Target, a CBS domain-containing protein: MGCARGRTAVPSARRRKSPMTTAKDIMHSGARWIPAHETLDRAAQLMREHNVGALPVSANGDSDRMVGIITDRDIVVGCVAKGHDPAKVTAGDLAQGTPRWIEAEADVDAVLEEMQTHRIRRLPVVENKKLVGMISEADLAQHLTEEQIAGWAEKVYARG

Starting minibinder, 64 residues: MSIAKRILQAPPKEAGRMLSELIRKHGLRPIEKELEGMSEEERERFLFLYSLIYLKIRRRRRRR

Structure prediction before any mutation:
């Protein structure tokens, strides 16, 4: 019964060049977010419950529109150290700057470029306007080969 | 030309090897001499690359 291995040849359609690795492939999935109207003490509780140091902030309770990121450092430095009450300051009050994120299907070079150019240590990943994950530098190191990382660096330098 | 600049210009496989050797030599110690003559943007890009490869090397060694 063997079969065939059919082989003769499948004339392969030549695979089109496409990235083998995308933002979705390297992210931590299941990211947690907090609504902008939620208070910082609740944000800290979520960080503890989920063992995370950062939360993407959404514009509303189940919104896919991100307005920024807050970290445990932001809560300490931006609220507690100023003598403010974390029960009265919101995640939206503290989430500053232009929100940055990347599409789930973006390739590795786009991820590396975004994180390096904007000095982002944790980059939210979005698919169909919904937050689906986060990429950290550790995720990059775990999932990318030295050749992929060096190849990106070479391409950026050559564009010069 | 500084070694960091040579690494940025090298083909990816060679660049990875050169960078791994540099990391084994210097670890987290300062590498200012190796960055000599680079623009601020070149330095930031190289240090980002350095940190990622450093993390990869450390992850492999932690199994030991």
């Amino acid at each position: 019964m063997g079969c065939a291995r059919g082989r003769t040849a499948v004339p392969s359609a030549r695979r089109r060049k496409s990235p083998m690795t995308t933002a979705k492939d390297i992210m931590h999935s299941g990211a947690r977010w907090i609504p902008a109207h939620e208070t910082l003490d609740r944000a800290a509780q979520l960080m503890r419950e989920h063992n995370v140091g950062a939360l993407p902030v959404s514009a509303n309770g189940d919104s896919d529109r991100m307005v920024g990121i807050i970290t445990d450092r932001d809560i300490v430095v931006g609220c507690v150290a100023k003598g403010h009450d974390p029960a009265k300051v919101t995640a939206g009050d503290l989430a500053q700057g232009t929100p940055r994120w990347i599409e789930a299907e973006a390739d590795v070079d786009a991820v590396l470029e975004e994180m390096q150019t904007h000095r982002i240590r944790r980059l939210p990943v979005v698919e169909n306007k919904k937050l689906v994950g986060m990429i950290s530098e550790a995720d990059l190191a775990q999932h990318l080969t030295e050749e992929q990382i060096a190849g990106w660096a070479e391409k950026v330098y050559a564009r010069g | 030309m500084s070694i960091a600049k040579r690494i940025l210009q090298a083909p990816p496989k060679e660049a990875g090897r050169m960078l791994s050797e540099l990391i084994r030599k210097h670890g987290l110690r300062p590498i200012e001499k190796e960055l000599e003559g680079m623009s601020e943007e070149e330095r930031e890009r190289f240090l980002f690359l350095y940190s990622l490869i450093y993390l990869k090397i450390r992850r492999r060694r932690r199994r030991r």

The site is mostly helical. Target residues L112, M115, L140, A141, I149, W152, A153, V156 and Y157 form a largely nonpolar surface, bordered by the charged R119, R121, E137 and E146. Binder helix 3 lies along this surface, while the binder's L8 and Q9 in helix 1 and P12 in helix 2 meet the target's last helix.

All structures and binding effects described here are computed predictions, not experimental findings. Each variant is made from the best design so far, called the template, and compared with it.

## K56→Q

Does predicted binding go up, go down or stay flat with K56→Q?

Down, by a large margin. In the template, K56 on helix 3 hydrogen-bonds to the backbone of target A141 and L144 and rests against A141, T145 and E146. With glutamine, the binder cannot be placed reliably on the target. The shorter, uncharged side chain probably cannot replace lysine's hold on the backbone, and K56 stays.

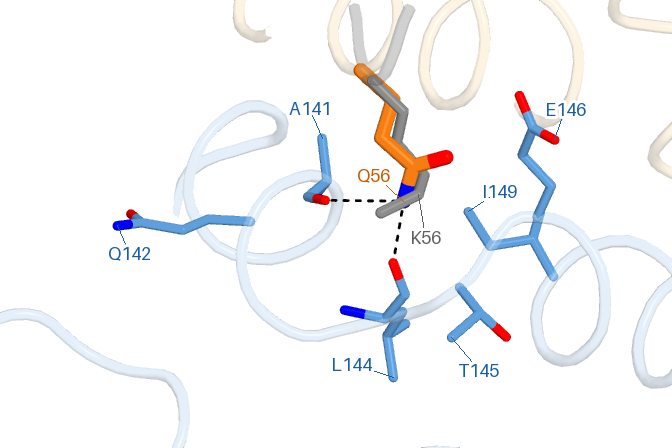
K56→Q, with the old side chain in gray, the new one in orange, and target A141, Q142, L144, T145, E146 and I149 in blue. Throughout, dashed lines are the polar contacts of just the one model drawn; the text follows the consensus of the predictions, so the two can differ.

## Q9→K

Does Q9→K improve predicted binding to the target?

No, it is roughly neutral. Q9 in helix 1 both touches target Y157 and hydrogen-bonds to it. Lysine keeps the contact without the bond, which suggests that the bond adds little. The template is unchanged.

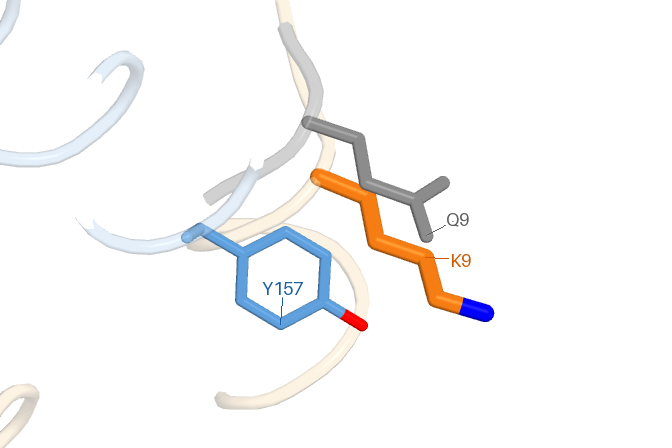
Q9→K beside target Y157.

## P11→Y

Suppose someone claims that P11→Y makes a better binder than the template. Do you agree?

Disagree; it is predicted to bind far worse. P11 sits in a binder loop and only grazes target E154, and the tyrosine variant has no dependable docked arrangement. So slight a contact does not explain the loss, though a bulky ring may fit poorly here. Proline stays.

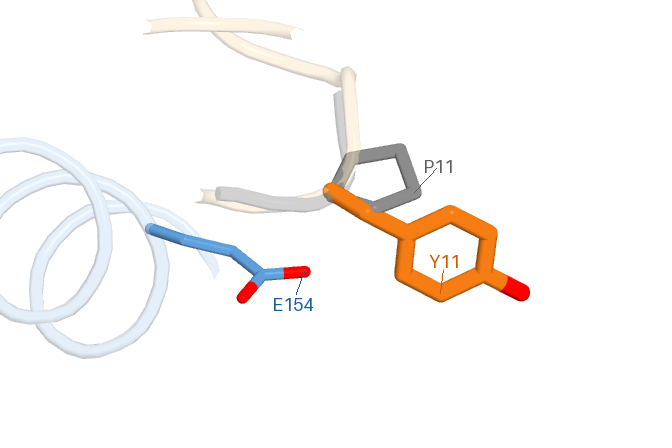
P11→Y near target E154, with the variant laid onto the earlier design's pose.

## S51→R

Is S51→R a neutral substitution as far as binding goes?

No, it is predicted to be beneficial. S51 on helix 3 hardly reaches target E137, whereas arginine lies against it and forms a salt bridge. Arginine also comes near the positive target R121, but the attraction apparently outweighs that repulsion. This variant becomes the template.

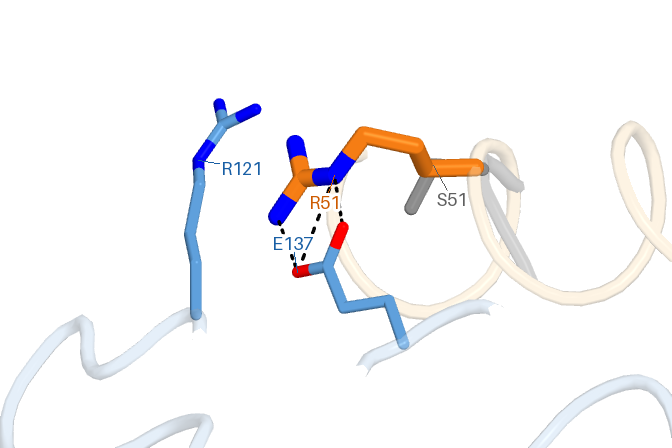
S51→R with target R121 and E137.

## R45→S

Is the binder with R45→S expected to be weaker or stronger?

Weaker. R45 on helix 3 leans on target Q116 and V156, while serine offers only a hydrogen bond to Q116. Elsewhere, binder Q9 loses its hold on target Y157, and binder R59 gains a hydrogen bond to target Q142. The new polar contacts seem not to repay the lost packing, and serine is not adopted.

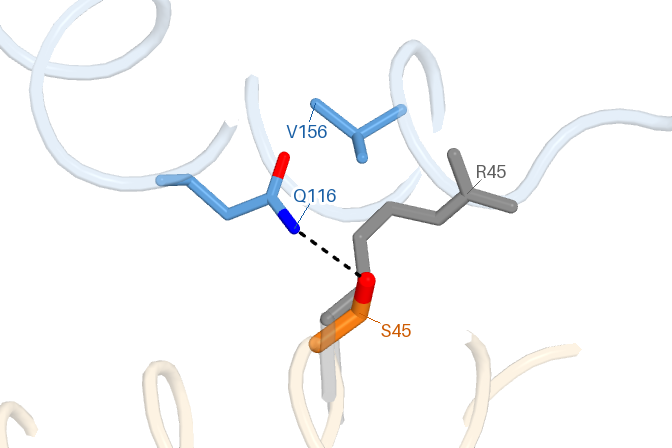
R45→S with target Q116 and V156.

## L52→I

Is modelled binding enhanced by L52→I?

Yes, enhanced. L52, in the middle of the helix 3 interface, touches target E137, L140 and I149. Isoleucine keeps these and adds A141. Binder F48 also gains target L140, while binder L49 loses target A153. Since the two side chains are equal in size and both nonpolar, the gain plausibly comes from shape. I52 is carried forward.

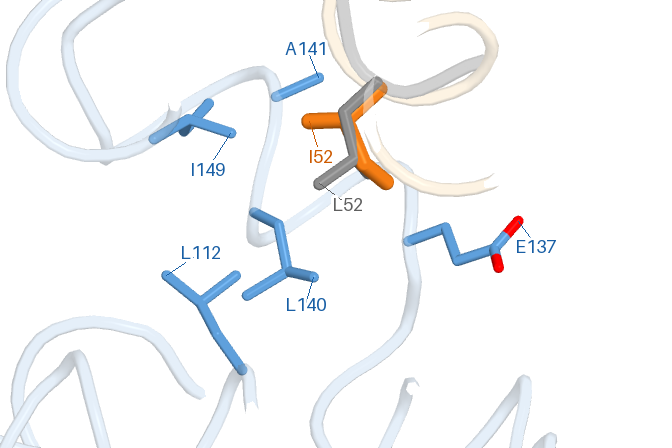
L52→I among target L112, E137, L140, A141 and I149.

## L55→I

Up, down or flat: how does L55→I affect predicted binding?

Flat. L55 on helix 3 contacts target E137, and isoleucine reaches A141 as well. The same substitution and added partner accompany a gain at position 52, so an extra contact does not guarantee a benefit. The template keeps L55.

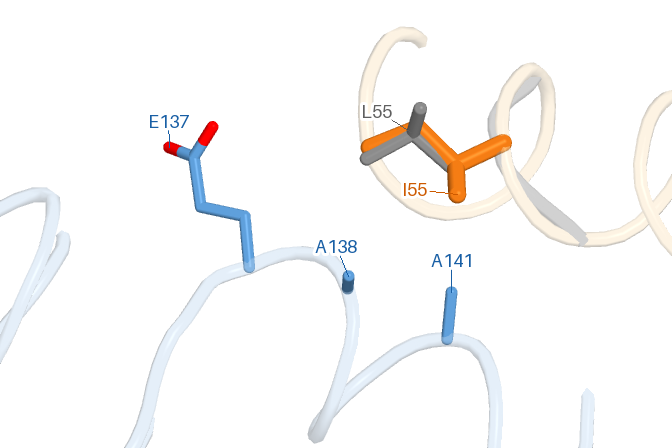
L55→I near target E137, A138 and A141.

## R59→Y

Does R59→Y improve binding to the target?

No, it makes predicted binding worse. R59, late in helix 3, rests on target Q142, but tyrosine finds no lasting partner, and binder F48 slips off target L140. A flexible side chain may suit this polar edge better than a rigid ring. R59 is retained.

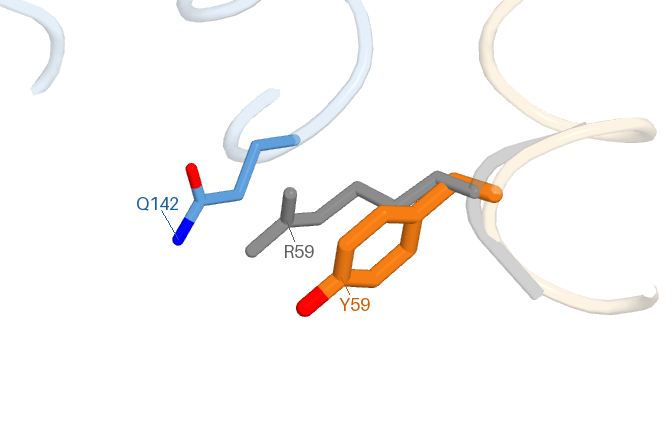
R59→Y beside target Q142.

## R51→S

The R51→S variant is a better binder than the template: agree or disagree?

Disagree; its computed binding is worse. Returning to serine removes the salt bridge to target E137 and the contact with target R121. Binder R45 and F48 also lose target Q116 and L140, respectively. Arginine thus appears to remain useful with I52 in place, and it stays.

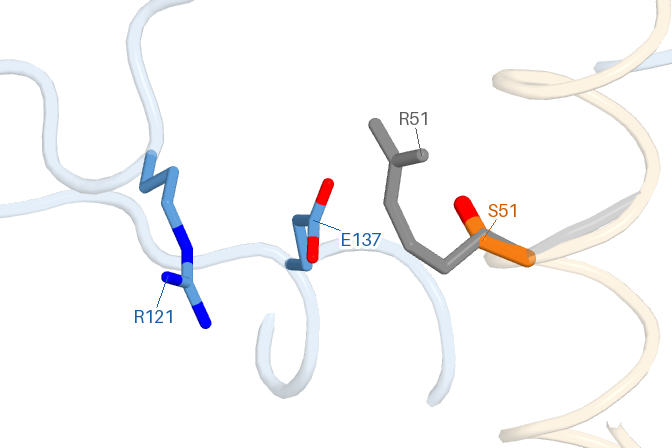
R51→S with target R121 and E137.

## R51→D

Is R51→D neutral for binding?

No, it is predicted to be strongly detrimental. Aspartate puts a negative charge beside target E137, replacing the salt bridge with a likely repulsion. Binder I52 loses its own contact with E137, and binder F48 loses target L140. Taken together, arginine, serine and aspartate suggest that E137 matters more than R121 in setting the preferred charge. The template keeps R51.

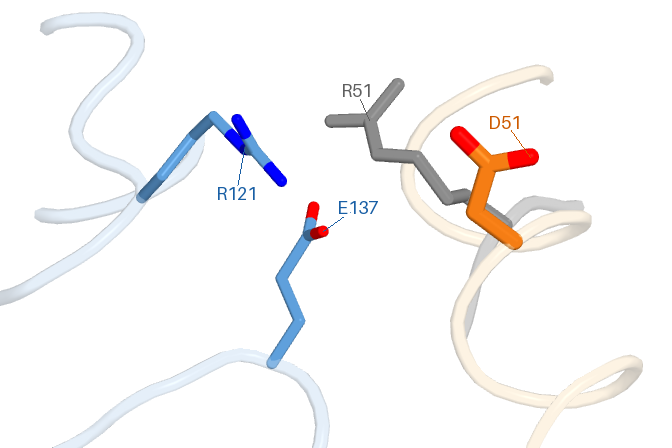
R51→D with target R121 and E137.

## K56→L

Weaker or stronger: the binder with K56→L?

Much weaker, by prediction. Leucine still lies against target A141, T145 and E146, but its side chain cannot hydrogen-bond to the backbone of A141 and L144. Binder F48 also parts from target L140. With glutamine faring badly too, the likely requirement is lysine's charged hydrogen-bond donor on a long stem. K56 remains.

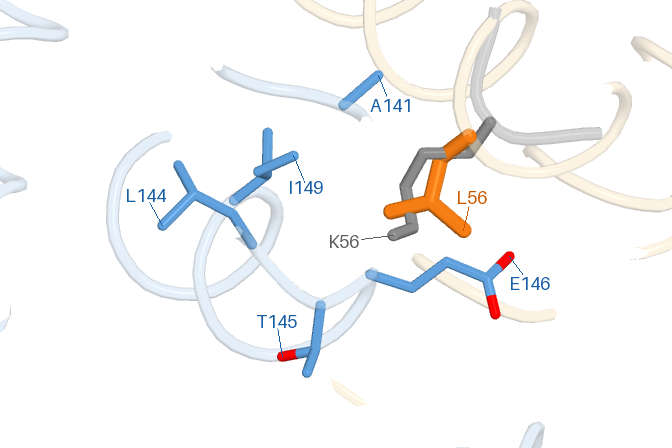
K56→L among target A141, L144, T145, E146 and I149.

## L35→I/R45→L

Is binding to the target enhanced in the L35→I/R45→L variant?

Yes, it is predicted to be enhanced. Binder position 35 lies in a loop and makes no consistent target contact with either side chain. At position 45, leucine keeps arginine's contacts with target Q116 and V156 and adds W152, A153 and Y157, a largely nonpolar patch. Binder Q9 loses its hydrogen bond to Y157, and binder F48 loses target L140.

The contacts point toward L45, but the substitutions arrive together, so neither can take sole credit. Both enter the template.

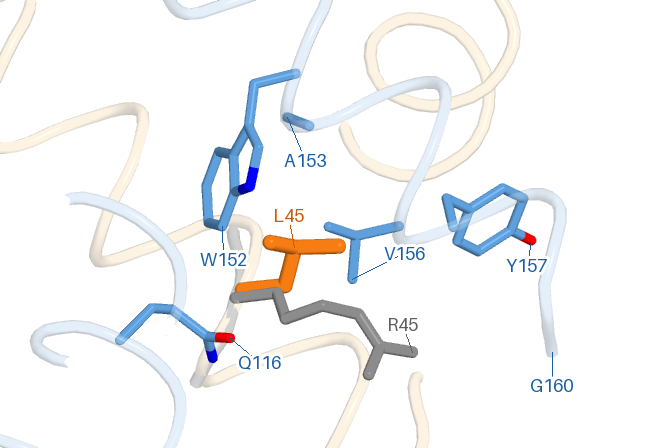
R45→L among target Q116, W152, A153, V156, Y157 and G160.

## P11→G

Does P11→G move predicted binding up or down, or leave it flat?

Flat. Glycine, like proline, only brushes target E154. Binder F48 regains target L140, and binder P12 loses target A150. Proline's rigidity therefore seems dispensable in this loop, and tyrosine's bulk is the likelier cause of the earlier loss. The template keeps P11.

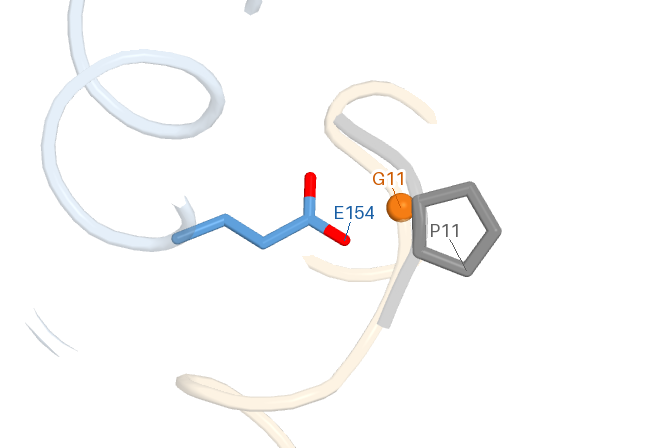
P11→G near target E154.

## I53→M

Does I53→M improve modelled binding?

No, it is roughly neutral. I53 on helix 3 touches target E146 and I149, and methionine keeps only E146. The loss may be tolerated because binder L49 and I52 also cover I149. I53 stays.

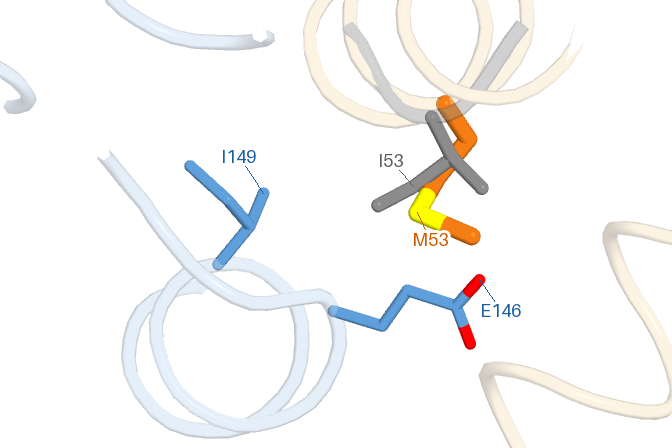
I53→M with target E146 and I149.

## R58→E

Would you agree that the R58→E variant binds better than the template?

Disagree; the two are predicted to be about equal. Position 58 is on helix 3, but neither side chain steadily engages the target, which probably explains why the charge reversal passes unnoticed. The template is unchanged.

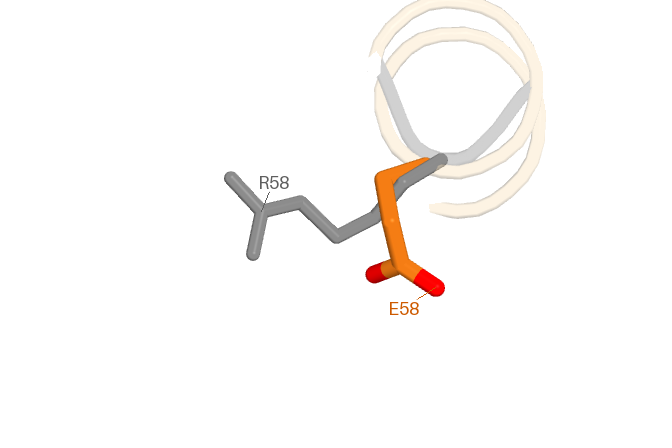
R58→E, with no target residue close enough to be drawn.

## R60→E

Is R60→E a neutral substitution for predicted binding?

Yes, neutral. R60, near the end of helix 3, forms a salt bridge with target E146 in the starting design, but has no stable partner in the present template. Glutamate finds none either, and binder P12 loses target A150 at no evident cost. R60 is retained.

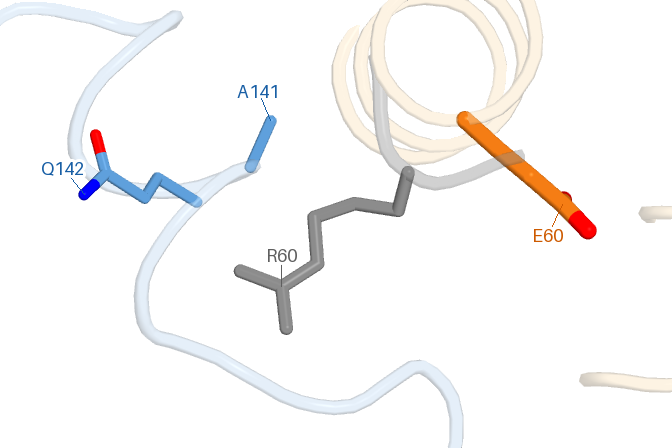
R60→E with target A141 and Q142.

## L45→Q

Is the binder weaker or stronger with L45→Q?

It is predicted to be far weaker. Leucine contacts target Q116, W152, A153, V156 and Y157, whereas glutamine keeps only V156. A restored hydrogen bond from binder Q9 to Y157 and a contact between binder R59 and target A141 do not compensate. Since I35 is unchanged, this variant shows that position 45 matters in its own right, probably because a polar amide suits the nonpolar patch poorly. L45 stays.

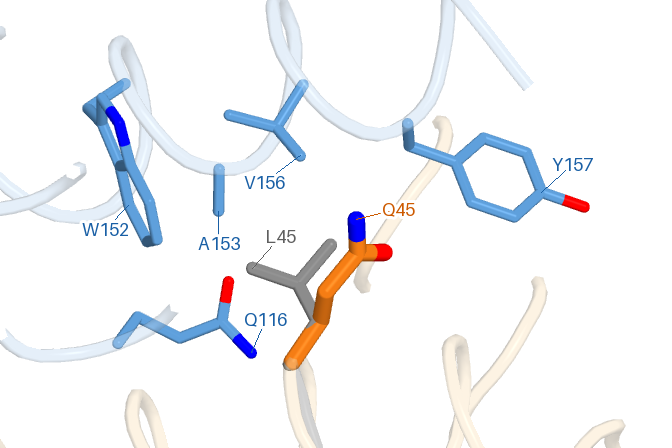
L45→Q among target Q116, W152, A153, V156 and Y157.

## The final design and what the target favors

The best design overall carries L35→I/R45→L/S51→R/L52→I. It is predicted to bind far better than the starting design, and its interface is modelled with confidence.

Final sequence: MSIAKRILQAPPKEAGRMLSELIRKHGLRPIEKEIEGMSEEERELFLFLYRIIYLKIRRRRRRR

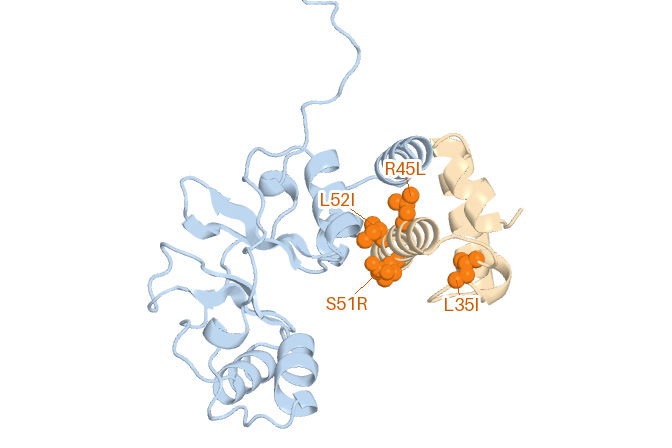
The whole final complex, with the target in pale blue, the binder in pale orange and the side chains that differ from the start as orange spheres.

The predictions favor a binder whose helix 3 presents a nonpolar face to the target. Leucine is the preferred residue among those tried at position 45, against target W152, A153, V156 and Y157, and isoleucine is preferred at 52, against target L140, A141 and I149. Binder F48 and L49 fill the surface between them, although no variant tests either.

Beside this face, the predictions favor long, positive side chains: R51 for its salt bridge to target E137, K56 for its hydrogen bonds to the backbone of target A141 and L144, and R59 against target Q142. Binder E40 and E44 also pair with target R119 in the final design, but their value is untested. The substitutions tried at binder positions 9, 53, 55, 58 and 60 make little difference, as does glycine at 11.

The choices the predictions disfavor are serine or glutamine at 45, serine and especially aspartate at 51, glutamine or leucine at 56, and tyrosine at 11 or 59.